Side-chain requirements of a minibinder against a bacterial nucleotidyltransferase family protein

The starting design is an 82-residue minibinder modelled against a bacterial nucleotidyltransferase family protein, or possibly one domain of it.

Target sequence: MNPAECIREHMPELRDEYLVSKIGIFGSYARGEANNASDVDVLVEFSRPVDLFHFISLQERLAEILGRKVDLATPRALKPLIKDQILREVLYL

Starting binder sequence: MRERARVLAAFEARGRVYVAAEDEDGWLYVYTLRRDPRTGEWRPMSRARVAEEEDLSPDELREAFADRITERGLRIAREVFQ

The binder initially sits against a helix and a strand of the target. Its fourth strand pairs with target Val70 and Leu72 through backbone hydrogen bonds from Met45, Arg47 and Arg49. Binder Phe11, Tyr18, Val30, Ala48, Leu61, Phe65 and Arg68 cover the helix's hydrophobic face, formed by target Leu52, Phe53, Phe55 and Ile56. Farther along that helix, binder Arg16 forms salt bridges with target Glu60 and Glu64, while at the other end of the site binder Asp25 and Trp27 meet target Lys79.

All structures and outcomes are computed rather than measured, with a model's score for the interface standing in for binding. Each mutant carries substitutions in the binder and is compared with the parent, the best design up to that point.

(1) E3Q/P44R is level with the parent by the score. Binder Glu3, in a loop, and Pro44, on the fourth strand, only graze target Lys69. Gln3 makes no lasting contact, while Arg44 forms a salt bridge with target Asp39 but brings its positive charge near Lys69. Binder Asp25 also loses its salt bridge to target Lys79. These electrostatic gains and losses may cancel, and the parent is retained.

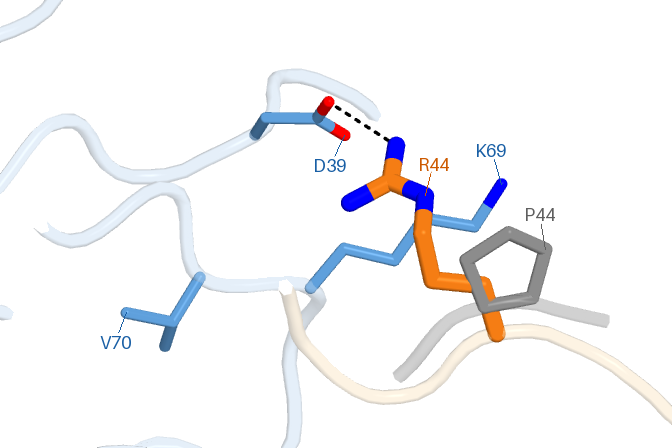
P44R is shown with target Asp39, Lys69 and Val70; in the close-ups, the old side chain is gray, the new one orange and target residues blue. Here and below, any dashes link polar atoms that lie close in one sampled model; the text counts only contacts that most of the models share.

(2) F65V/R68L is inferior by the score. Both positions lie on the binder's first helix, where Phe65 covers target Leu52, Phe53 and Ile56, and Arg68 rests on target Phe53. The mutant cannot be placed reliably, so its contacts are unknown. Both replacements are shorter and may leave this hydrophobic patch poorly covered, although their effects cannot be separated.

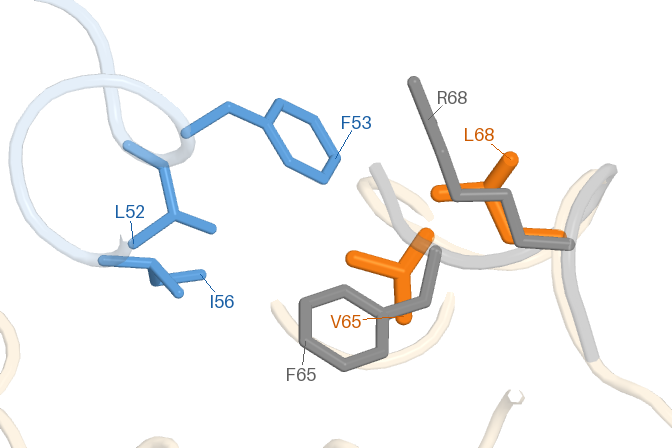
F65V and R68L are shown with target Leu52, Phe53 and Ile56.

(3) By the score, M45E/L56V is far inferior. In the parent, binder Met45 pairs its backbone with target Val70, and the loop residue Leu56 just reaches target Leu52. No dependable binding mode emerges for the mutant. Glutamate could make the same backbone bond, so the old contacts do not explain the loss, though an added charge or altered packing within the binder might.

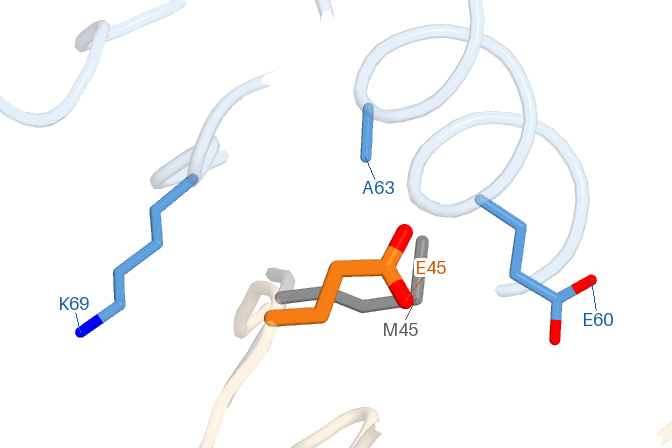
M45E is shown with target Glu60, Ala63 and Lys69.

(4) Y29W/R68Q proves inferior by the score. Binder Tyr29, on the third strand, has no persistent target contact, whereas Arg68 lies against target Phe53. The mutant's placement is again uncertain. Neutral glutamine cannot offer the attraction between a cation and an aromatic ring that arginine can, but the bulkier Trp29 could also be disturbing the binder itself.

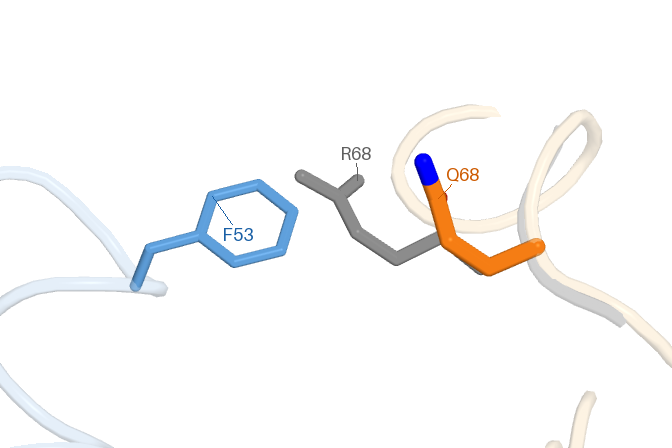
R68Q is shown with target Phe53.

(5) W27E/A48L is comparable to the parent by the score. On the binder's third strand, Trp27 packs against target Lys79 and Pro80, whereas Glu27 keeps only Lys79 and adds a salt bridge to it. On the fourth strand, Leu48 preserves alanine's contact with target Phe55 and backbone bond to Gln59, and also reaches Leu72. Three binder–target contacts disappear, however: Asp25 with Lys79, Ser46 with Gln59, and Leu61 with Leu52. The exchange appears even, and the parent stands.

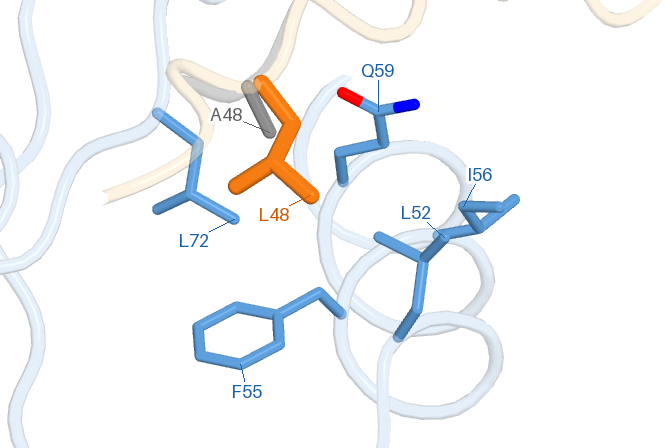
A48L is shown with target Leu52, Phe55, Ile56, Gln59 and Leu72.

(6) W27E/E52R is superior by the score and becomes the parent. Binder Glu27 again takes over from Asp25 in the salt bridge to target Lys79, giving up tryptophan's contact with Pro80, and binder Leu61 no longer packs against target Leu52. Neither glutamate nor arginine at binder loop position 52 makes a steady target contact. The contacts therefore leave the gain unexplained, although the charge reversal could act at longer range.

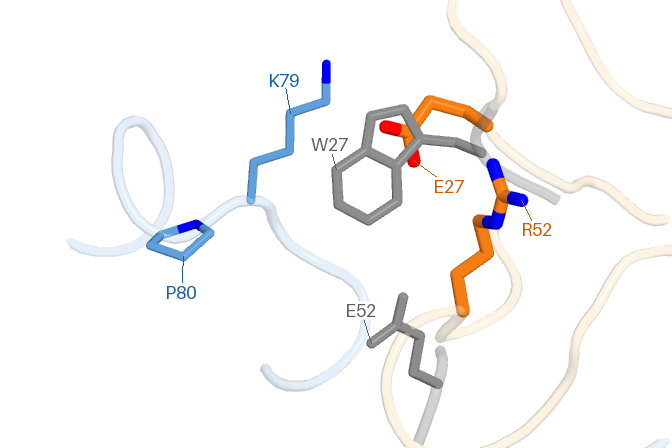
W27E and E52R are shown with target Lys79 and Pro80.

(7) M45W/E53Y is far superior by the score, and both substitutions are carried forward. The binder shifts on the target. Binder Glu53, in the loop after the fourth strand, had only brushed target Arg76. Tyr53 instead packs against target Val50, Asp51, Leu52 and Phe55 and hydrogen bonds to the backbone of Val50 and Leu52. Binder Trp45 has no stable target contact, so the pairing of Met45 with target Val70 is gone.

In the new arrangement, binder Thr32 bonds to target Glu60, the backbone of binder Arg47 bonds to target Gln59, and binder Arg52 reaches target Ala73. Binder Glu27 leaves target Lys79, and binder Val30 loses its backbone bond to target Gln59. Tyrosine is the likelier source of the gain, since its ring suits the nonpolar surface and its hydroxyl can satisfy exposed backbone groups, but Trp45 may help drive the shift.

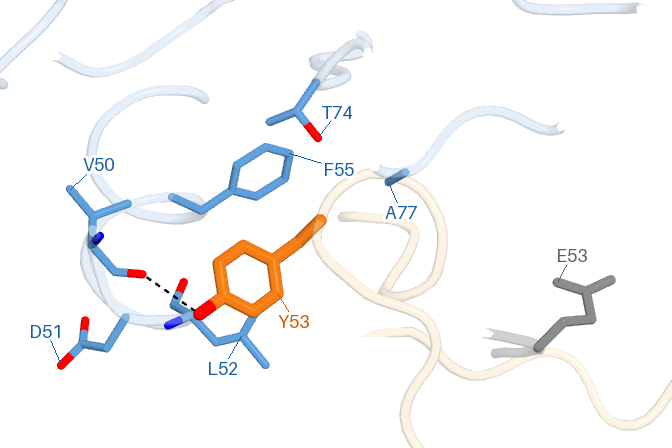
E53Y is shown with target Val50, Asp51, Leu52, Phe55, Thr74 and Ala77, with the old binder laid onto the new pose.

(8) R16K/R47N leaves the score essentially unchanged. On the binder's second strand, Lys16 forms the same salt bridge to target Glu60 as arginine. On the fourth, Asn47 keeps the bond to target Gln59, which uses the binder's backbone. Preserving the charge at one position and the backbone geometry at the other seems sufficient. Neither substitution is kept.

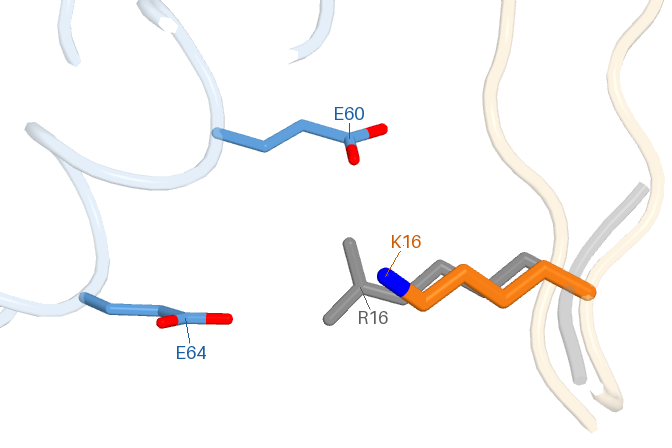
R16K is shown with target Glu60 and Glu64.

(9) The score ranks A48L/R52N superior, making it the new parent. Binder Ala48 scarcely reaches target Ile56 and Gln59, whereas Leu48 packs against both and against Phe55. Binder Asn52 replaces arginine's salt bridge to target Asp71 with a hydrogen bond, and its packing against Leu72 with a bond to that residue's backbone. The contacts with target Ala73 and Thr74 persist. Leucine plausibly fills space beside the helix while the compact amide fits the strand edge. A48L brought no net gain in mutant 5, so any benefit may depend on the shifted pose or the accompanying substitution.

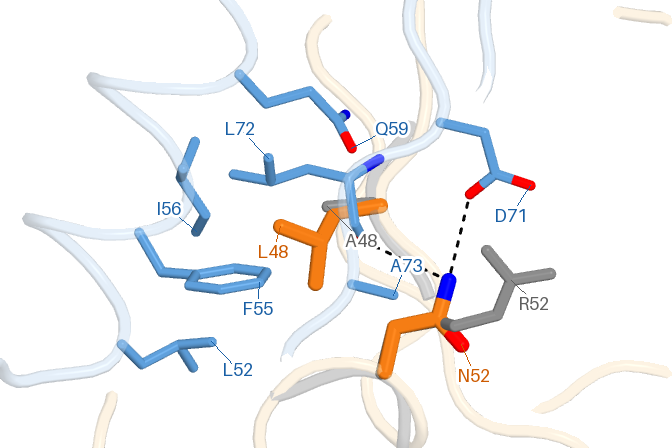
R52N and A48L are shown with target Leu52, Phe55, Ile56, Gln59, Asp71, Leu72 and Ala73.

(10) S46A/R68F is far inferior by the score. Binder Ser46, on the fourth strand, has no regular target contact in this parent, while Arg68 still lies on target Phe53. The mutant yields no trustworthy pose. This is another unfavorable pair that removes the charge at binder position 68, suggesting that even an aromatic ring is a poor replacement, although S46A may contribute.

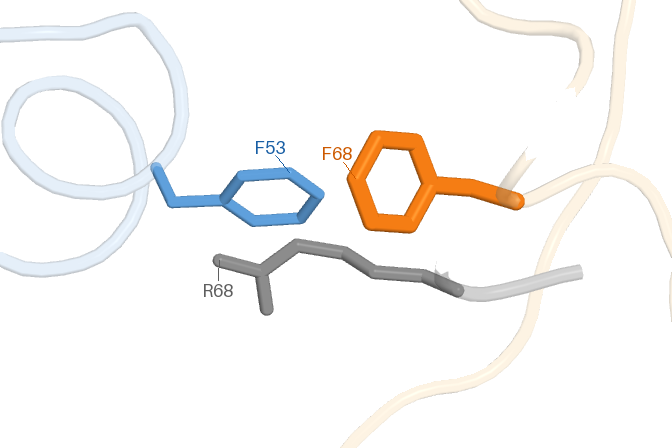
R68F is shown with target Phe53.

(11) With F11I/L61D, the design is far inferior by the score. Binder Phe11, on the first strand, packs against target Phe53, and Leu61, on the first helix, lightly touches target Leu52. The mutant's position cannot be established. Isoleucine removes an aromatic partner, and aspartate would put a charge near a hydrophobic surface and the acidic target Asp51. Either could be responsible.

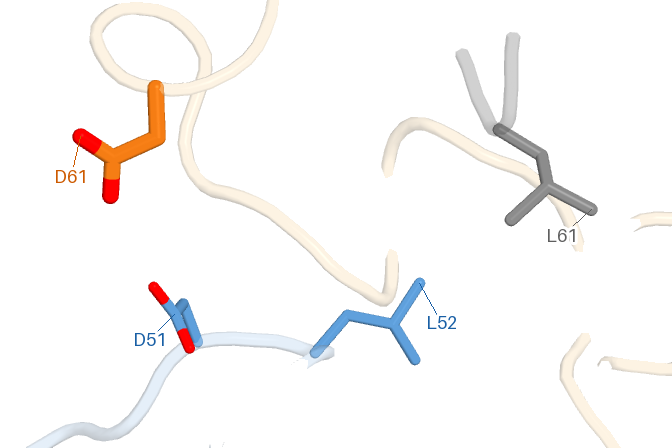
L61D is shown with target Asp51 and Leu52, with the mutant laid onto the parent's pose.

(12) N52S/R68K scores on a par with the parent, which is retained. Binder Ser52 keeps the packing against target Ala73 and the backbone pairing with Thr74, but loses the bonds to Asp71 and Leu72 and a further bond to Thr74. Binder Lys68 still rests on target Phe53, consistent with a preference for a long cationic side chain. New binder–target contacts may compensate for the lost bonds: Arg14 with Ser57, Tyr18 with Phe53, and Phe65 with Leu52.

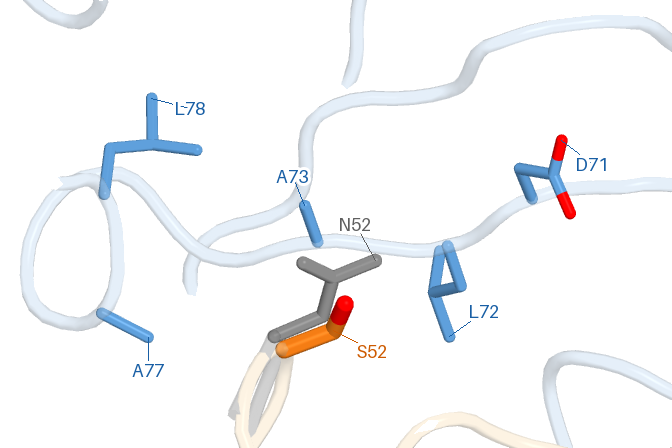
N52S is shown with target Asp71, Leu72, Ala73, Ala77 and Leu78.

(13) N52R/G73A comes out inferior by the score. Binder Arg52 regains its salt bridge to target Asp71 and keeps the Ala73 contact and Thr74 backbone pairing, but lacks asparagine's other hydrogen bonds. Binder Arg16 also loses its salt bridge to target Glu64. Since serine gave up the same bonds with no net penalty, arginine's bulk is a more plausible liability. Binder position 73, on the second helix, makes no steady target contact as glycine or alanine, though an effect on the fold remains possible.

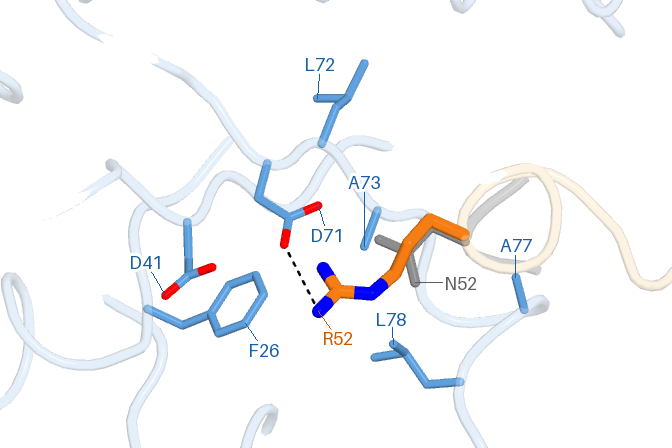
N52R is shown with target Phe26, Asp41, Asp71, Leu72, Ala73, Ala77 and Leu78.

(14) E27W/Y53E, which restores two starting residues, is far inferior by the score. The binder shifts again, and its Glu53 retains none of tyrosine's contacts. Where binder Glu27 had no steady contact, Trp27 packs against target Ala77, Leu78, Lys79 and Pro80. Binder Asp23 and Asp25 form salt bridges with target Lys79, and binder Trp45 meets target Arg68. Along the target helix, binder Arg16, Thr32 and Leu48 lose their contacts with Glu64, Glu60 and Gln59, respectively. The new peripheral contacts apparently cannot replace the tyrosine anchor, and Trp45 does not preserve the advantage without it.

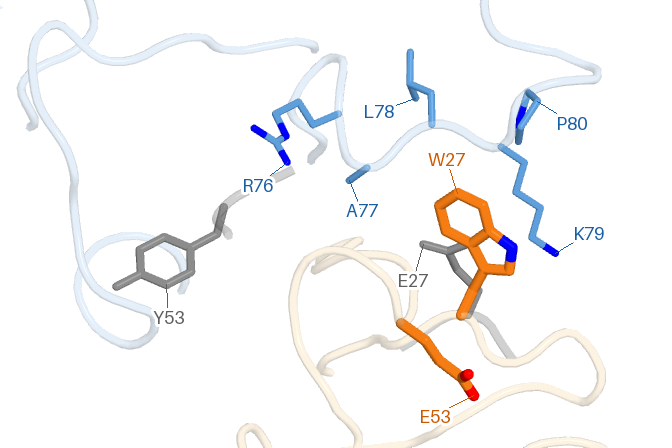
Y53E and E27W are shown with target Arg76, Ala77, Leu78, Lys79 and Pro80, with the old binder laid onto the new pose.

(15) Y53L/E54Q is inferior to the parent by the score. Binder Leu53 packs against target Phe55, Leu72 and Ala73 but lacks tyrosine's hydrogen bonds to the target backbone. Next to it, Gln54 contacts target Leu52, whereas Glu54 only skimmed target Ala77. Binder Leu48 gains target Leu72, and binder Asn52 gains target Leu78 while losing its bonds to Asp71 and Leu72. The bond from binder Thr32 to target Glu60 also goes. Hydrophobic packing alone seems an incomplete substitute for tyrosine.

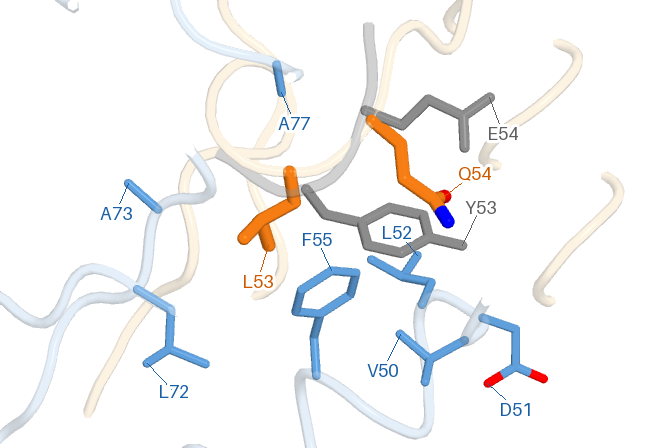
Y53L and E54Q are shown with target Val50, Asp51, Leu52, Phe55, Leu72, Ala73 and Ala77.

(16) The score places Y18L/Y53K as far inferior. In the parent, binder Tyr18, on the second strand, packs against target Ile56 and bonds to Glu60, while binder Tyr53 engages the start of the same helix. No reliable pose is obtained for the mutant. Leucine cannot make the side-chain hydrogen bond and lysine lacks a flat ring, so two sites that combine packing with polar recognition are probably weakened together.

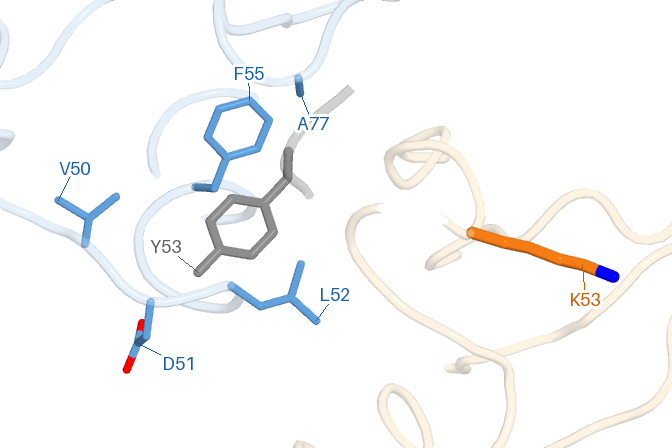
Y53K is shown with target Val50, Asp51, Leu52, Phe55 and Ala77, with the mutant laid onto the parent's pose.

The best design overall is mutant 9, which differs from the start by W27E/M45W/A48L/E52N/E53Y. It is far superior to the starting design by the score, and its interface is predicted with confidence.

Final binder sequence: MRERARVLAAFEARGRVYVAAEDEDGELYVYTLRRDPRTGEWRPWSRLRVANYEDLSPDELREAFADRITERGLRIAREVFQ

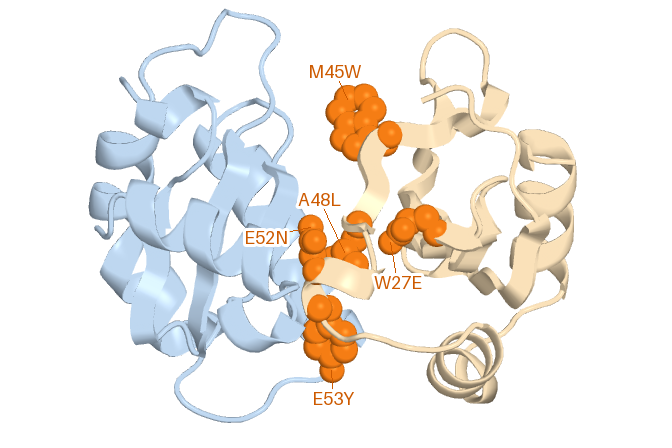
The whole final complex is shown with the target pale blue, the binder pale orange and the side chains that differ from the start as orange spheres.

The predictions favor a binder that covers the target's helix and grips the adjoining strand. Tyrosine at binder position 53 appears central, packing against target Val50, Asp51, Leu52 and Phe55 while bonding to the backbone. Leucine at binder position 48 and Val30 extend the nonpolar cover over target Ile56. Around target Phe53, the favored binder residues are the aromatic Phe11 and Phe65, with arginine or lysine at position 68. The acidic target Glu60 and Glu64 suit a cation at binder position 16, supported by hydrogen bonds to Glu60 from Tyr18 and Thr32. At binder position 52, a small polar residue, asparagine or serine, fits the target segment from Asp71 to Thr74, while position 47 works through its backbone and tolerates asparagine.

The predictions disfavor replacing binder Tyr53, removing the charge at position 68, shrinking the aromatic residues at positions 11, 18 and 65, placing acidic residues at 45 or 61, and trading contacts on the target helix for those around target Lys79. Because every substitution was tested as part of a pair, these preferences are inferences, firmest where several mutants agree.